Student: The target is an IrrE N-terminal-like domain-containing protein from unclassified Acidobacteriota, or perhaps one domain of it: MKIELSPPMKRVMTSDLMQRIERTLEEFPELRSYTLKVGLVMHSDVHGNADSRNKVIRLNTRAKSGTTYFTIAHELTHLLQRPGLGIVPYGEIQCDIYTLARSSLFTDDMPTYLPGLSCKKREWIHHATAIREMCIEAIEVRKVRRTYIAWLSRAIDEYFSRRHPPS

The starting minibinder is: MLEELIERLKELLLRVLKSRYEDEEAMREIDAVLKEIKRVAGGRRVALRLRLKNGQIAYLGEGQPEHSSIIAQTRPEEIAEISKSIE

In silico complex, binder last:
């Protein structure tokens, strides 16, 4: 694995962030032969993005959620969504599902795109394991149903209705 | 004024995309311009609307993460049209 930094990222990279990226990459054996470029997002309202054609991920180093294990892994998961690979299905919801399912390391931040997620960010730690298990199960459901995201949305809604009613 | 900020945003976006996010000056300035647009918009939602040659639509300025991933993979030659969107 070879990691290249864009010029803007070189100015702000820290040893702590590099260690997080390297630790995250240990969970992505599919990327082992890649030359990965790590860059910076263009504005502060975005945690990260990815360019799968050029094997680039970009992070927001000015936001705590921009450098969490979850966010780094989410952007790496986009690299596995390239058509023809068959590893991760396309979409942001699908990216969240597969990121959470891949490793318990990736529960350190609240996902953005999961339907029905009604907790506050500070409450996420209390639900992270349960939601991750639902994502793992949704991947199993996908093996027999195209409607696995609808299944997941219902499971999350039921979970919060029993434990943490939104209203 | 707001119209001048929007035109500047368009210019900066094209520089960022052309440089593949390596034009440090454009990147620093685009963030500042987006914040200023939000400040002067008075509660209105202001964005650039990008229509790609392959038919995809993306917005810059609305804070929608799904739009960021489309823009992240876009090069200037893949853009068919850039227009403003004000609500």

Where do they meet?

Tutor: The binder's first two helices gather around a target loop bearing Met42, His43 and Ser44. Its third helix lies along the target's stretch from Asn49 to Arg53, and its acidic side chains pair with the target's Arg11, Lys37, Arg53 and Arg62. All structures and outcomes here are computer predictions, not measurements.

Student: What's the likely effect of D31E/Q73V?

Tutor: Likely a large loss in binding, with no reliable pose. The binder's Asp31 hydrogen-bonds to the target's Ser44 and forms a salt bridge with Arg62, while the binder's Gln73 hydrogen-bonds to the target's Ser52. Glutamate may reach too far, and valine has no polar side chain, but either mutation could be responsible.

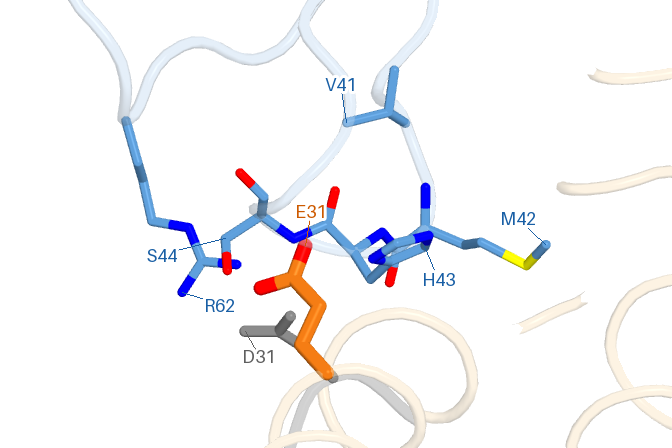
D31E overlaid on the earlier pose near the target's Ser44 and Arg62, with the old side chain gray, the new one orange and target residues blue. In every panel, a dashed line is a polar contact in that particular model; only those that persist from model to model count as bonds in the text.

Student: After M27K/P65K/Q73S/E77S, does the binder attach better?

Tutor: No, it is predicted to attach far less well, and the model cannot place it confidently. The binder's Met27 lies against the target's Leu40 and Met42, a greasy patch that probably disfavors lysine. Binder positions 65 and 73 also touch the target, so the cause stays open.

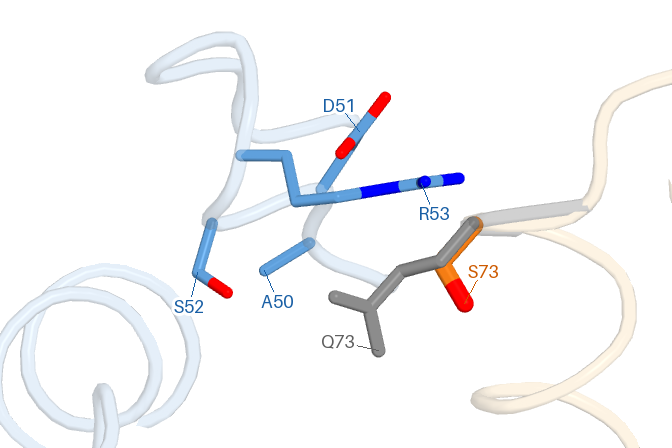
Q73S overlaid on the earlier pose beside the target's Asp51, Ser52 and Arg53.

Student: Does D31P/K35I make the association less stable?

Tutor: Yes, much less stable in the prediction, with no dependable pose. Isoleucine removes a positive binder charge near the target's Arg62, which sounds helpful. But proline gives up the polar contacts of the binder's Asp31 and tends to disrupt helices, which plausibly outweighs any relief.

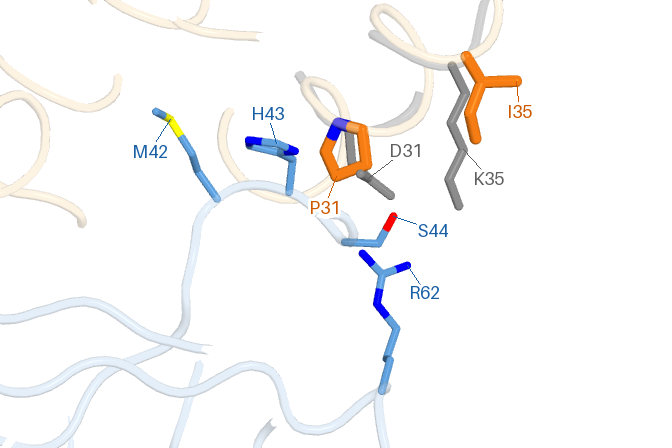
D31P/K35I overlaid on the earlier pose near the target's His43, Ser44 and Arg62.

Student: Is Y21Q/Q73S better, worse or the same as the baseline?

Tutor: Far worse, as modelled, and the binder finds no clear placement. Its Tyr21 rests against the target's Met42 and Arg58, offering a flat surface that glutamine lacks. Serine also shortens the binder's reach toward the target's Ser52, so both ends of the interface may suffer.

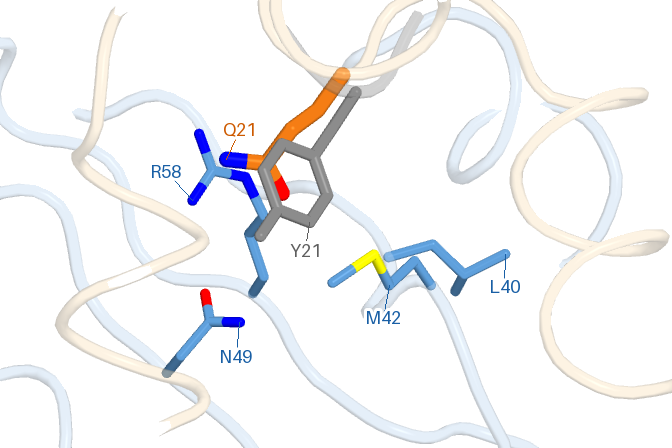
Y21Q overlaid on the earlier pose near the target's Met42 and Arg58.

Student: How does D31N/E66I/A72L/Q73N look for binding?

Tutor: Poor; predicted binding deteriorates sharply, leaving no trustworthy pose. Asparagine at binder position 31 cannot form the salt bridge with the target's Arg62. The binder's Ala72 sits against the target's Asn49, where leucine may be too bulky, and its position 73 gets shorter. These effects can't be separated.

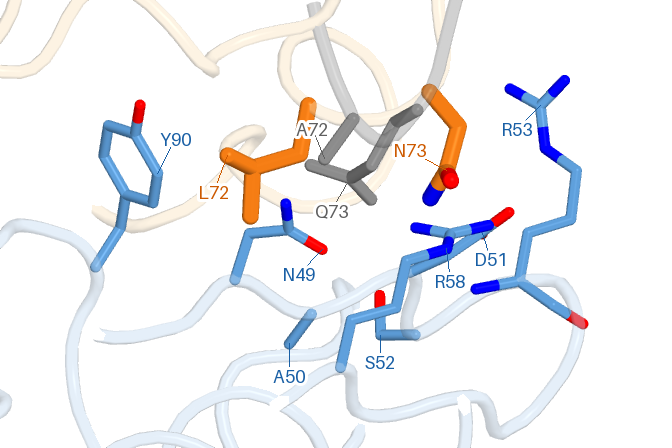
Q73N and A72L with the target's Asn49, Asp51, Ser52 and Arg58.

Student: What would you expect from L13M/E24Q/L34V/L60Q?

Tutor: Expect much weaker binding, with a shifted pose. The binder's Glu24 salt bridge to the target's Arg11 becomes a hydrogen bond. Binder positions 13 and 60 leave the target's Met42, and position 34 leaves His43. Some contacts form elsewhere, but apparently too little to replace that charge pair and hydrophobic cover.

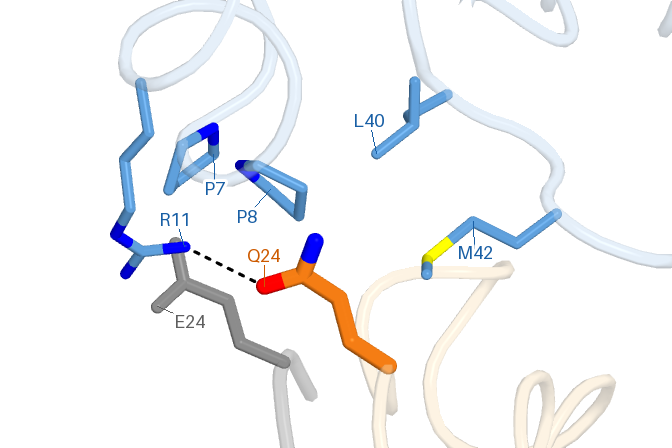
E24Q with the target's Pro8, Arg11 and Met42.

Student: What's the likely effect of L13E/E22T/K35R/I71Q?

Tutor: Likely a large loss in binding, with the pose unresolved. Threonine cannot keep the salt bridge from the binder's Glu22 to the target's Lys37, and glutamate puts a charge where the binder's Leu13 meets the target's Met42. Either could contribute. The starting design remains the baseline.

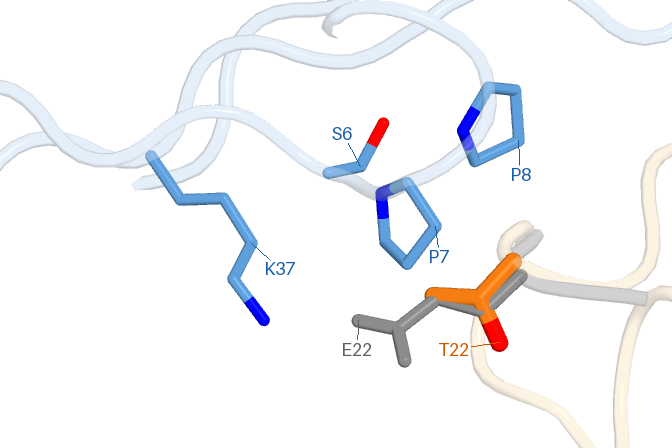
E22T overlaid on the earlier pose near the target's Pro7 and Lys37.

Student: Does the binder attach better after L60F/S69N?

Tutor: Yes, it is predicted to attach better, and this becomes the baseline. The binder's Ser69 only grazes the target's Glu92, whereas Asn69 hydrogen-bonds to the target's His78, Glu92 and Ala50 backbone. The longer amide, both donor and acceptor, seems suited to this polar pocket.

The binder's Phe60 meets the target's His43, where Leu60 met Met42. That methionine also trades the binder's Leu13, Val16 and Tyr21 for Arg28. Either mutation could account for the gain.

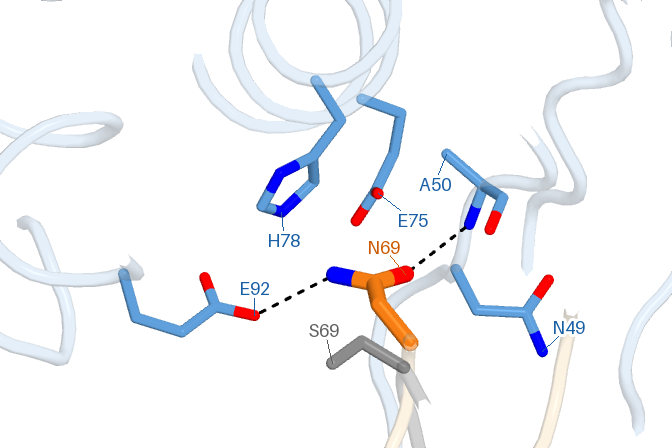
S69N with the target's Ala50, His78 and Glu92.

Student: Does Y21S/M27Y/E62Y/N69H make the association less stable?

Tutor: Yes, the computed association is far less stable, with no convincing pose. Histidine may not fit the hydrogen bonds of the binder's Asn69. The binder also loses its Tyr21 ring against the target's Val41 and Arg58, and takes on a bulky tyrosine at position 27, so there are several suspects.

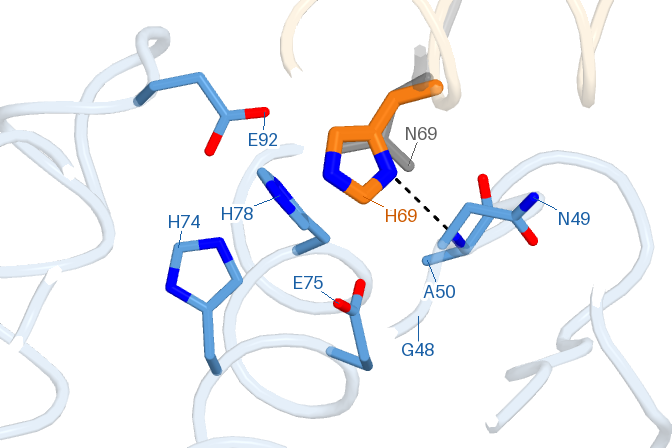
N69H with the target's Ala50, His78 and Glu92.

Student: Is E24W/P65R better, worse or the same as the baseline?

Tutor: Better, by prediction, so both mutations carry forward. The binder's Trp24 gives up the salt bridge to the target's Arg11 but spreads across Pro8, Arg11, Val12, Leu40 and Met42, a largely nonpolar surface that suits a broad ring. The binder's Arg65 settles against the target's Thr112, whereas proline only brushed Tyr113. Either could supply the gain.

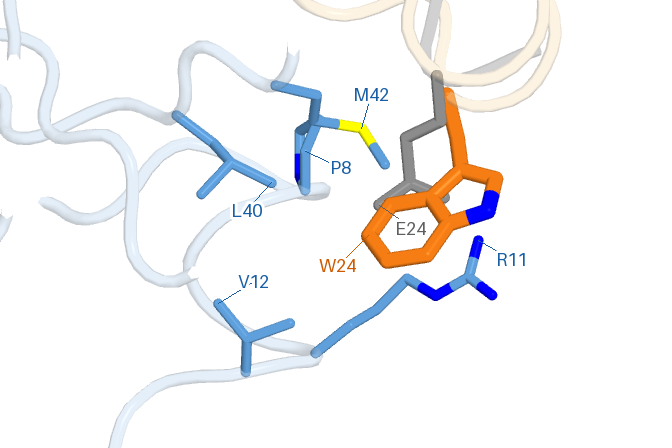
E24W with the target's Pro8, Arg11, Val12, Leu40 and Met42.

Student: How does I30W/R65K/Q73K/R75Y look for binding?

Tutor: Unremarkable, with predicted binding about unchanged, so the baseline stays. The binder's Lys73 loses the hydrogen bonds to the target's Ser52 but keeps the backbone bond to Arg53, and the binder's Trp30 hardly engages. In exchange, its Tyr75 lies against the target's Arg53 and hydrogen-bonds to Asn54, and its Lys65 gains a backbone bond to the target's Tyr113. Gains and losses may cancel.

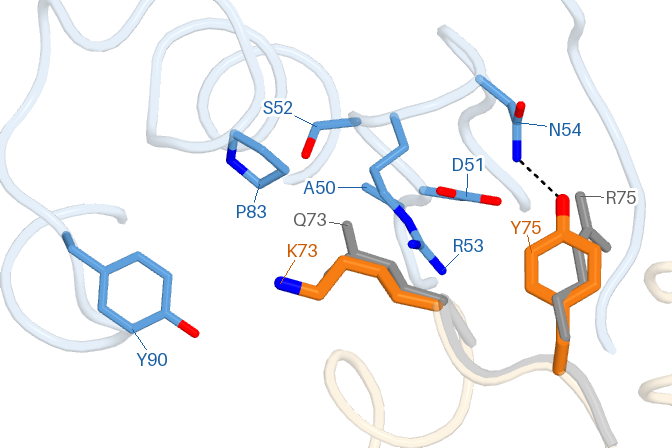
Q73K and R75Y with the target's Asp51, Ser52, Arg53 and Asn54.

Student: What would you expect from W24E/R65K/A72S/Q73S?

Tutor: Expect weaker binding, though the binder still docks. Its position 24 regains the salt bridge to the target's Arg11 but covers less surface. Both new serines hydrogen-bond to the target's Ala50 backbone, yet binder position 73 loses the target's Asp51 and Ser52. The new bonds apparently don't make up for the losses.

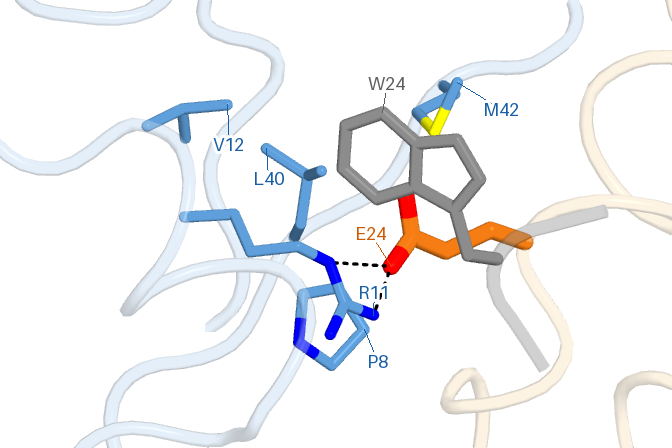
W24E with the target's Pro8, Arg11, Val12, Leu40 and Met42.

Student: What's the likely effect of E22M/Q73K?

Tutor: Likely a large loss in binding, without a settled pose. Methionine removes the binder's salt bridge to the target's Lys37. Since Lys73 appeared in a binder that held its ground, suspicion falls on losing Glu22, although that earlier variant had other mutations that might have compensated.

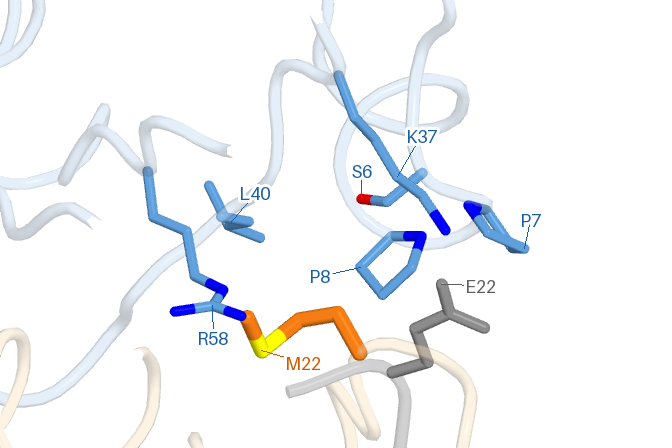
E22M overlaid on the earlier pose near the target's Pro7, Pro8 and Lys37.

Student: After N69V/Q73L, does the binder attach better?

Tutor: No, it is modelled to attach far less well, in no reliable position. Two binder amides become hydrocarbons, which cannot hydrogen-bond to the target's Ala50, His78, Glu92 or Ser52. Leaving those polar groups covered but without partners is probably costly.

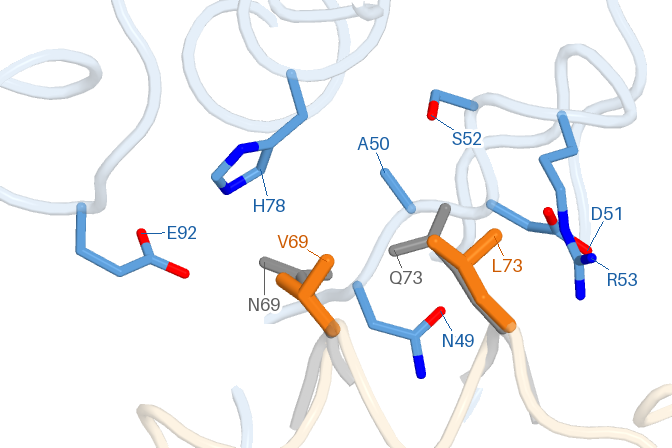
N69V/Q73L overlaid on the earlier pose near the target's Ala50, Ser52, His78 and Glu92.

Student: Does R20G/W24E/I30Q/E62I make the association less stable?

Tutor: No, it is predicted to become more stable, giving a new baseline. The binder's Ile62 keeps contact with the target's Asp45 without glutamate's like charge, a plausible benefit. The binder's Glu24 trades broad coverage for the salt bridge to the target's Arg11, so tryptophan is evidently not essential. The binder's Gln30 lets go of the target's His43, and its Gly20, like the arginine before, only skims Arg58. Their contacts don't explain the gain, and no mutation is isolated.

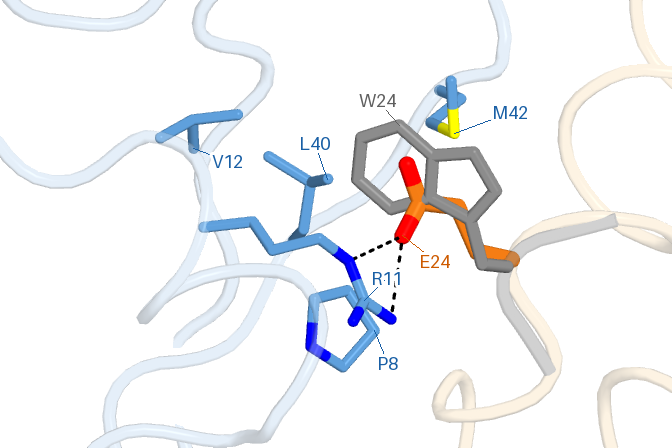
W24E with the target's Pro8, Arg11, Val12, Leu40 and Met42.

Student: Which design comes out best overall?

Tutor: That last variant, with a confident interface and far better predicted binding than the start. It carries R20G/I30Q/L60F/E62I/P65R/S69N: MLEELIERLKELLLRVLKSGYEDEEAMREQDAVLKEIKRVAGGRRVALRLRLKNGQIAYFGIGQREHSNIIAQTRPEEIAEISKSIE

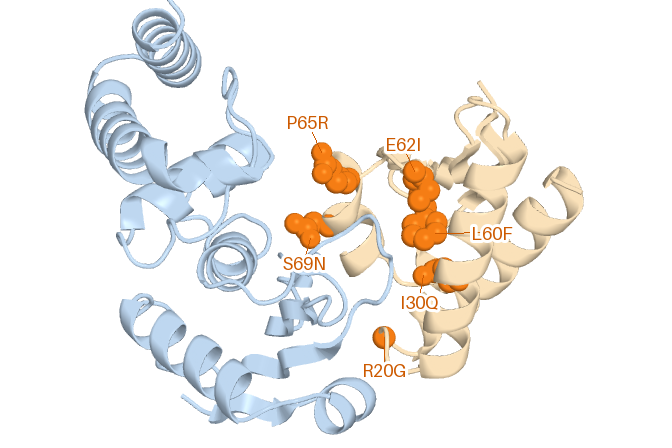
The final complex, with the target pale blue, the binder pale orange and side chains that differ from the start as orange spheres.

Student: So what does this target want from a binder?

Tutor: The predictions favor acids at binder positions 22 and 31, facing the target's Lys37 and its Ser44 and Arg62. Binder position 24 can take glutamate for the target's Arg11 or tryptophan for the surrounding patch.

They also favor nonpolar cover from the binder's Tyr21, Met27, Leu34 and Phe60 around the target's Val41, Met42 and His43, and isoleucine at binder position 62 beside the target's Asp45. Along the binder's third helix, they favor Asn69 for the target's Ala50 and His78, a small Ala72 against Asn49, and Gln73 for Ser52, though lysine can be tolerated there.

They argue against replacing the binder's Glu22 or Asp31, putting charged or polar groups in its hydrophobic cover, and making positions 69 and 73 greasy. Every variant combines mutations, so each preference remains an inference.